Engineer: The target is methylosome subunit pICln.

Target sequence: MSFLRSFPPPGSAEGLRQQQPDTEAVLNGKGLGTGTLYIAESRLSWLDGSGLGFSLEYPTISLHAVSRDLNAYPREHLYVMVNAKFGEESKESVADEEEEDSDDDIEPIAEFRFVPSDKSALEAMFTAMCNSFILIGG

Starting binder: MPLFRLFVNAPGGNYRASIDADGRIDVDANGPFSREVRRYFRRRLRALRRRKAFILARMLRAIFRVLERQ

In silico complex, binder last:
């Protein structure tokens, strides 16, 4: 996974706002293991127990959600949609069609799911991300 | 605790929705609804539908419809 790299855990100097241990990361349905999710002022980071992980800058995140729909995924989680640039070129000029999906208007996305062992943490995780987006502006 | 919460990172505003245990969608959205923001929402709606994330798509559309009525 070329996306994964080694870095020290974020702290107060990096604007850390919230951290959630014992959190599984899942990328496009593939589990990456269990680690700690760090919600900082400028980015979201996840590190496994060996210090290997990734960071997502808030401007690359299109939306985030708390999902408790066990039909779509068997565990409650924080859902994060990221504009990925893998395999898809520039955006197209969007036609003003409101009714149909268009396969030729595909923006590449990456779907991250973060599954904390402590489900009660989901609300705080969601809120910490919302506050970070407000600070960086939209 | 709501069954779902959604925050959409569209320019210039606060765009949120939730679904409670009764299935009621509650929208808390304020911000610009320019052509740029509408295009942002439409593109994300298409992406969610392609991924078959239909509940999130419904929530995002609910935000869009509230902003349309401004």
């Amino acid at each position: 996974m070329s996306f994964l790299r080694s870095f020290p855990p974020p702290g107060s100097a990096e604007g850390l706002r919230q951290q959630q241990p014992d959190t599984e990361a899942v990328l496009n349905g593939k589990g990456l293991g269990t680690g700690t999710l760090y919600i900082a002022e400028s980015r979201l980071s996840w590190l496994d127990g060996s210090g290997l992980g990734f960071s997502l800058e808030y401007p690359t995140i299109s939306l985030h959600a708390v999902s408790r729909d066990l039909n779509a995924y068997p565990r409650e989680h924080l859902y994060v949609m990221v504009n990925a640039k893998f395999g898809e070129e520039s955006k197209e000029s969007v036609a003003d069609e409101e009714e149909e999906d268009s396969d030729d208007d595909i923006e590449p996305i990456a779907e991250f799911r973060f599954v904390p062992s402590d489900k009660s943490a989901l609300e705080a995780m969601f809120t910490a991300m919302c506050n970070s987006f407000i600070l960086i502006g939209g | 605790m709501p069954l779902f919460r959604l925050f959409v990172n569209a320019p210039g505003g606060n765009y949120r929705a939730s679904i409670d245990a009764d299935g009621r969608i509650d929208v808390d959205a304020n911000g610009p609804f320019s052509r740029e923001v509408r295009r942002y929402f439409r593109r994300r709606l298409r992406a969610l539908r392609r991924r078959k994330a239909f509940i999130l798509a419904r929530m995002l559309r609910a935000i869009f419809r509230v902003l349309e009525r401004q």

None of these binders has been made or tested, so all structures and binding effects are predictions.

For the first step, rate R46->D in the binder's first helix as positive, negative or null for affinity.

Analyst: Null, by prediction. Neither side chain holds a steady contact with the target, which may be why reversing the charge matters so little. The starting binder remains the reference, the best design so far.

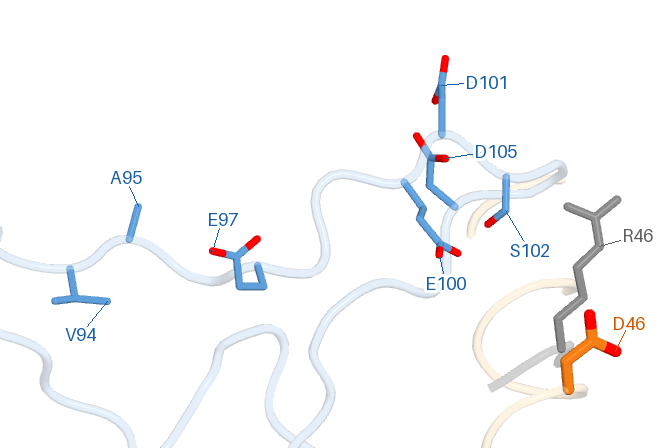
Binder swap R46->D with target E100, D101 and D105; the old side chain is gray, the new one orange and the target's residues blue. In every panel, a dashed line is a polar contact in that particular model; a bond that most other predictions lack is treated as absent in the text.

Engineer: Should R50->E, a turn further along, go into the affinity-maturation round?

Analyst: Optional; predicted binding seems unaffected. The arginine only grazes target D105, and the glutamate finds no lasting partner. Binder R44 loses its hydrogen bond to target S62 at no evident cost. The reference stays.

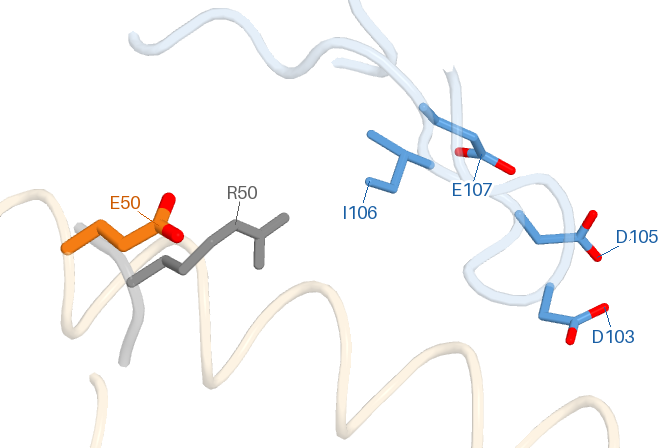
Binder swap R50->E with target D103, D105, I106 and E107.

Engineer: Predict the consequence of L6->K, in the binder's first strand, for target engagement.

Analyst: Much weaker engagement is expected, so leucine stays. It rests against target L63, whereas lysine merely brushes target L63, H64, A65 and F126, and the binder shifts position. A charged side chain probably suits this hydrophobic spot poorly, right where binder and target strands pair.

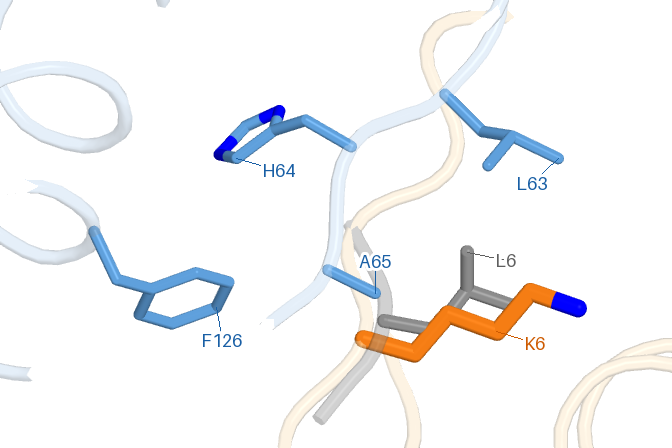
Binder swap L6->K with target L63, H64, A65 and F126.

Engineer: Summarise the binding consequence of M1->S, at the binder's N-terminus.

Analyst: Enhanced binding is predicted, and this becomes the reference. Methionine lies against target R68 and E123, while serine makes no steady contact in this comparison. A small polar residue may suit those charged surroundings, but the contacts alone don't explain the gain.

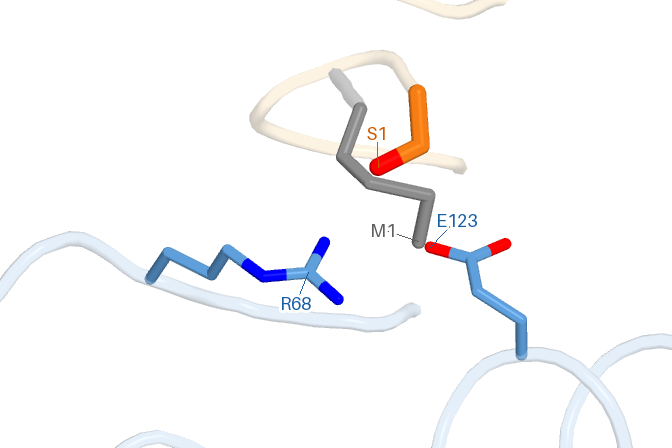
Binder swap M1->S with target R68 and E123.

Engineer: Is L3->I, early in the first strand, an improvement on the reference?

Analyst: No, it is a predicted setback, and leucine stays. Both residues lightly touch target V66 and R68, so the contacts offer no clear cause. Isoleucine branches closer to the backbone, and that shape may fit less well.

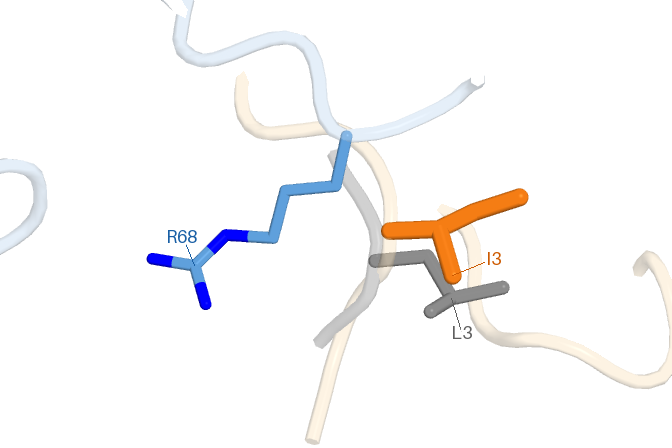
Binder swap L3->I with target R68.

Engineer: How does R42->E, in the first helix, rate for affinity?

Analyst: Most likely null, as modelled. Neither residue engages the target consistently, so there seems to be no interaction for the charge reversal to disturb. The reference is unchanged.

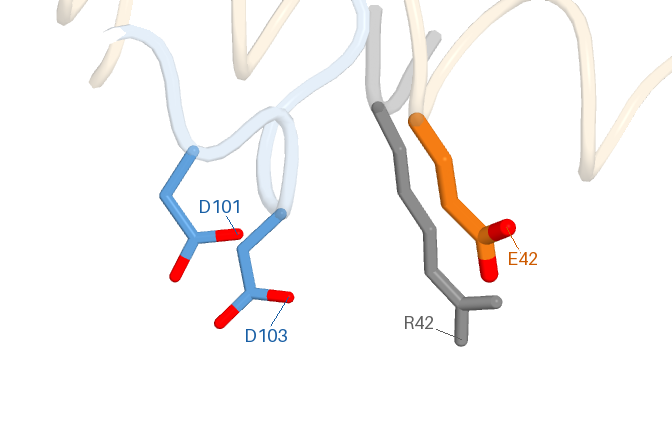
Binder swap R42->E with target D101 and D103.

Engineer: Should V8->N, in the first strand, go forward?

Analyst: No; it is predicted to undermine binding. Both side chains only skim target S62 and L63, though binder R51 loses a hydrogen bond to target N28. Valine favors strand geometry more than asparagine does, so the swap may unsettle the pairing strand.

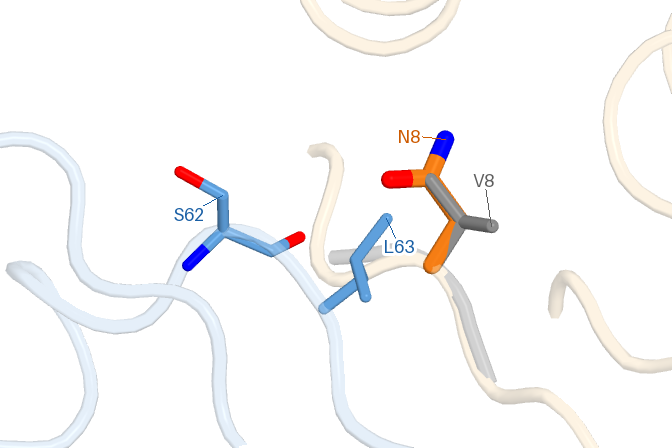
Binder swap V8->N with target S62 and L63.

Engineer: What do you predict for engagement with R5->E, on the same strand?

Analyst: Stronger engagement is expected, making this the new reference, with S1 carried along. Both residues pair their backbone with target V66 and lie against target F126. What changes is the salt bridge: arginine reaches target E123, while glutamate reaches target R68. Since the binder's N-terminal backbone also bonds to R68, the new bridge may secure that end of the strand, apparently outweighing the like charge of nearby E123.

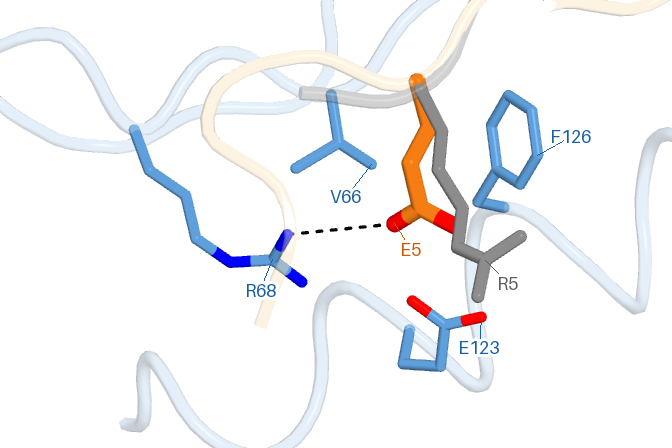
Binder swap R5->E with target V66, R68, E123 and F126.

Engineer: Sum up what L3->G does to binding.

Analyst: Computed binding is reduced, so the swap is dropped. In this reference, leucine pairs backbone to backbone with target R68 and leans on target D69. Glycine keeps a hydrogen bond to R68 but has no side chain to offer D69, and binder E5 loses its salt bridge. Added flexibility may loosen this end of the strand, despite some new packing elsewhere.

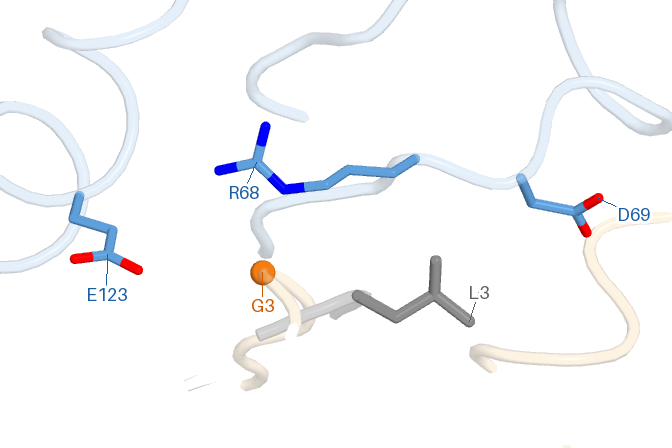
Binder swap L3->G with target R68, D69 and E123.

Engineer: Would L3->H improve on the reference?

Analyst: No, it is predicted to do worse. Histidine preserves the backbone pairing with target R68 but gives up the packing against target D69. Binder P2 and E5 also lose their links to R68. Leucine stays, and with three different replacements falling short, its particular shape seems to matter.

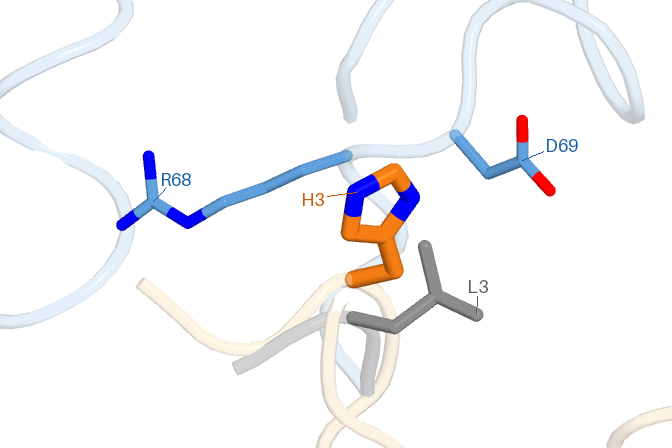
Binder swap L3->H with target R68 and D69.

Engineer: Rate the next step, R39->L in the first helix, for affinity.

Analyst: Null is the prediction. Arginine has no stable partner on the target, and leucine finds no hydrophobic patch to settle on. The reference holds.

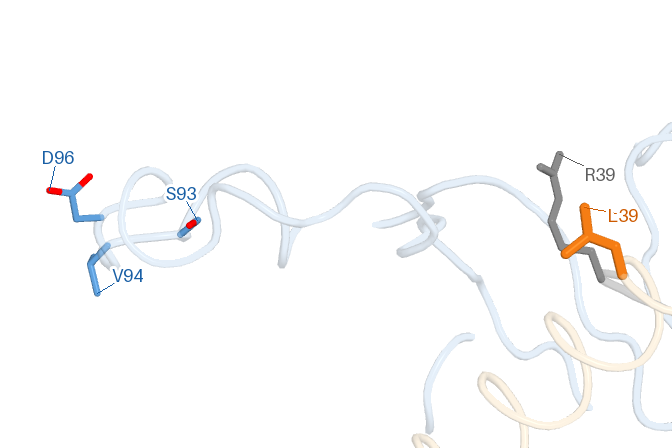
Binder swap R39->L with target S93, V94 and D96.

Engineer: Does L48->D, later in that helix, belong in the maturation round?

Analyst: No; it is expected to undermine binding severely. Leucine nestles against target L63 and M81. Aspartate loses both contacts and puts a negative charge near target E111, and the binder sits differently. Lost hydrophobic packing and charge repulsion probably both contribute.

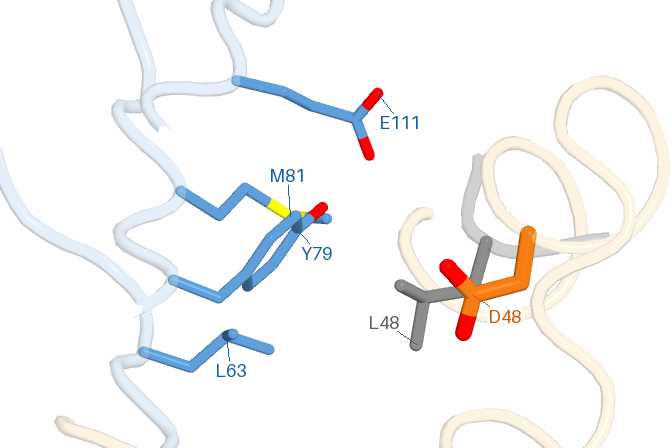
Binder swap L48->D with target L63, Y79, M81 and E111.

Engineer: Predict how P2->Q, in the N-terminal loop, affects engagement.

Analyst: Modelled engagement is weaker, so proline stays. The backbone hydrogen bond to target R68 survives, but binder L3 comes off target D69 and binder R44 loses its bond to target S62. Proline's rigid ring may help position the start of the strand.

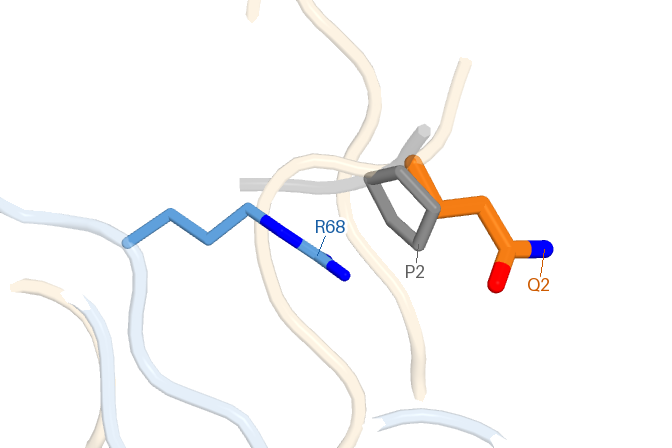
Binder swap P2->Q with target R68.

Engineer: Summarise the effect of R43->D, in the first helix.

Analyst: Predicted binding is unaltered, and the reference stands. Although this arginine forms a salt bridge with target E107 in the starting design, it has no steady contact in the reference, and neither does aspartate. That bridge appears dispensable.

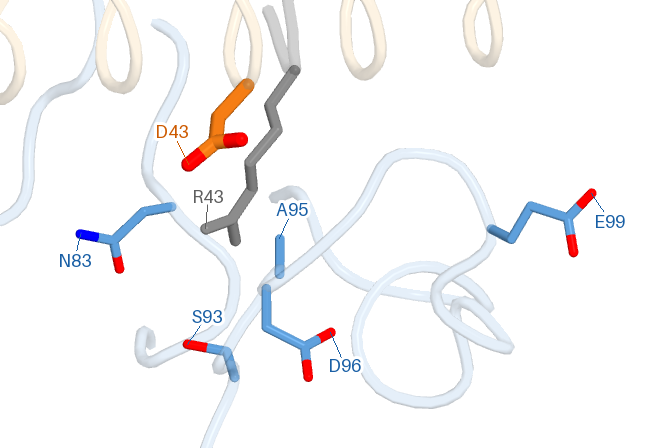
Binder swap R43->D with target N83, D96 and E99.

Engineer: Is F4->D, in the first strand, an improvement?

Analyst: No, the prediction is roughly equal, so it isn't kept. Phenylalanine lies across target S67 and D69; aspartate keeps the S67 contact and hydrogen-bonds to the backbone of target R68. The binder shifts, losing some contacts at its P2 and L3, while its L6 and Y40 gain packing against target A65 and S62, respectively. Gains and losses may cancel.

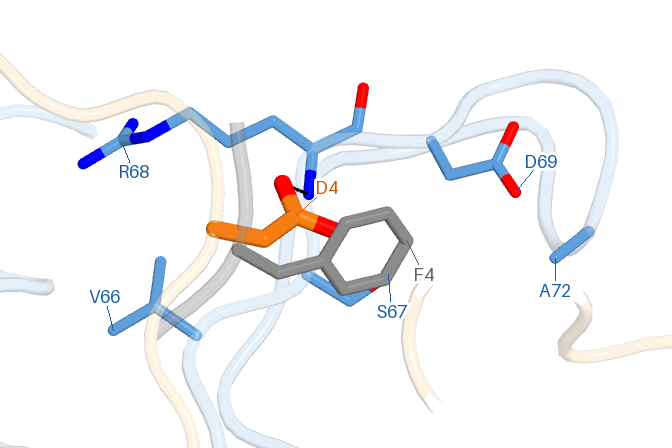
Binder swap F4->D with target S67, R68 and D69.

Engineer: Is R46->Y positive, negative or null for affinity?

Analyst: Null, as computed, which leaves the reference in place. Like arginine and aspartate at this helix position, tyrosine makes no lasting target contact, so its aromatic ring seems to add nothing.

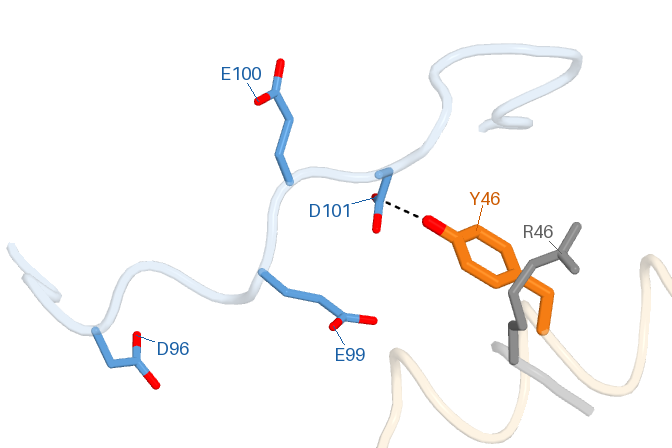
Binder swap R46->Y with target D96, E99, E100 and D101.

Engineer: Should R50->Y go into the round?

Analyst: Optional; modelled binding seems unaffected, and the reference keeps arginine. That residue grazes target D104 and E107, whereas tyrosine settles against target I106. Other contacts come and go, with binder A47 moving from target M81 to E107, for example. A new contact need not bring a net gain.

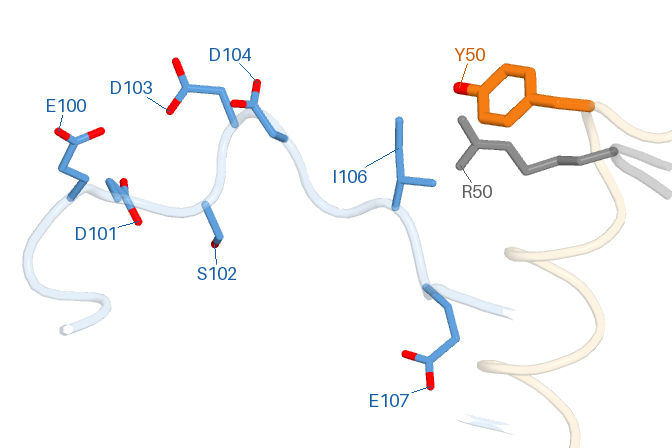
Binder swap R50->Y with target D104, I106 and E107.

Engineer: What consequence do you expect from F4->I for engagement?

Analyst: No change is predicted, so phenylalanine stays. Isoleucine covers the same target residues, S67 and D69. Together with the aspartate result, this suggests that the position doesn't need an aromatic ring.

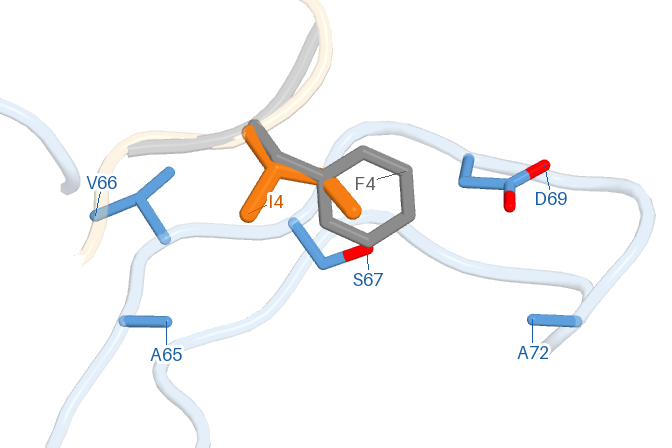
Binder swap F4->I with target A65, S67 and D69.

Engineer: Sum up the binding consequence of R39->M.

Analyst: Binding is expected to be unaltered, and the reference remains. Methionine is more flexible than the leucine tried here, but like leucine and arginine it gains no steady hold on the target.

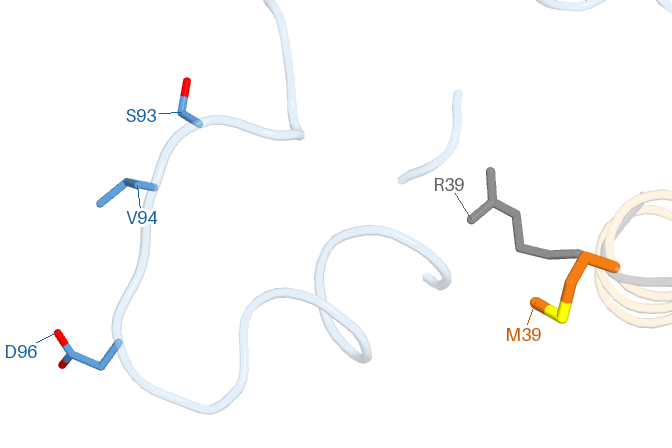
Binder swap R39->M with target S93, V94 and D96.

Engineer: Which design is best overall?

Analyst: The one carrying M1->S and R5->E. It is predicted to be far better than the start, with a confidently modelled interface in which binder S1 does touch target R68.

Final binder: SPLFELFVNAPGGNYRASIDADGRIDVDANGPFSREVRRYFRRRLRALRRRKAFILARMLRAIFRVLERQ

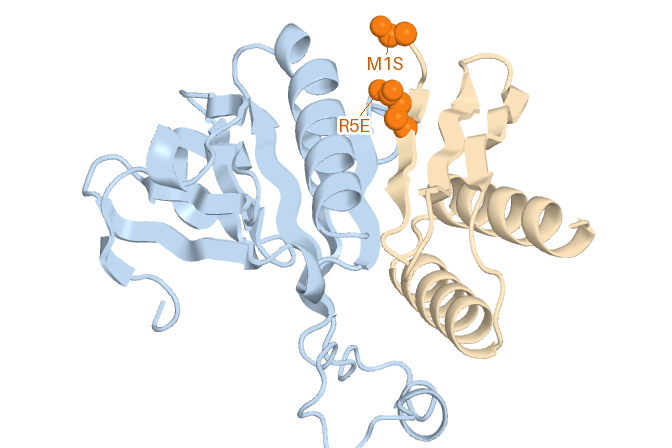
The whole final complex, with the target pale blue, the binder pale orange and the changed side chains, S1 and E5, as orange spheres.

Engineer: What does this target want from a binder?

Analyst: The predictions favor a strand that pairs with target S62 through R68, using the backbones of binder L3, E5, F7 and N9. At the N-terminal end they prefer serine to methionine at binder position 1, with rigid proline at 2, leucine at 3 and a glutamate at 5 that reaches target R68.

They also favor hydrophobic side chains at binder positions 6 and 48, both against target L63, with L48 covering target M81 as well. Binder F7 lies against target F126, C130 and F133, binder Y40 and R44 hydrogen-bond to target S62, and binder R51 forms a salt bridge with target E111, though no swap probes those side chains.

Binder positions 4, 39, 42, 43, 46 and 50 tolerate the swaps tried, without predicted gain. The predictions argue against replacing binder P2 or L3, against asparagine in place of V8, and most strongly against charge in place of L6 or L48.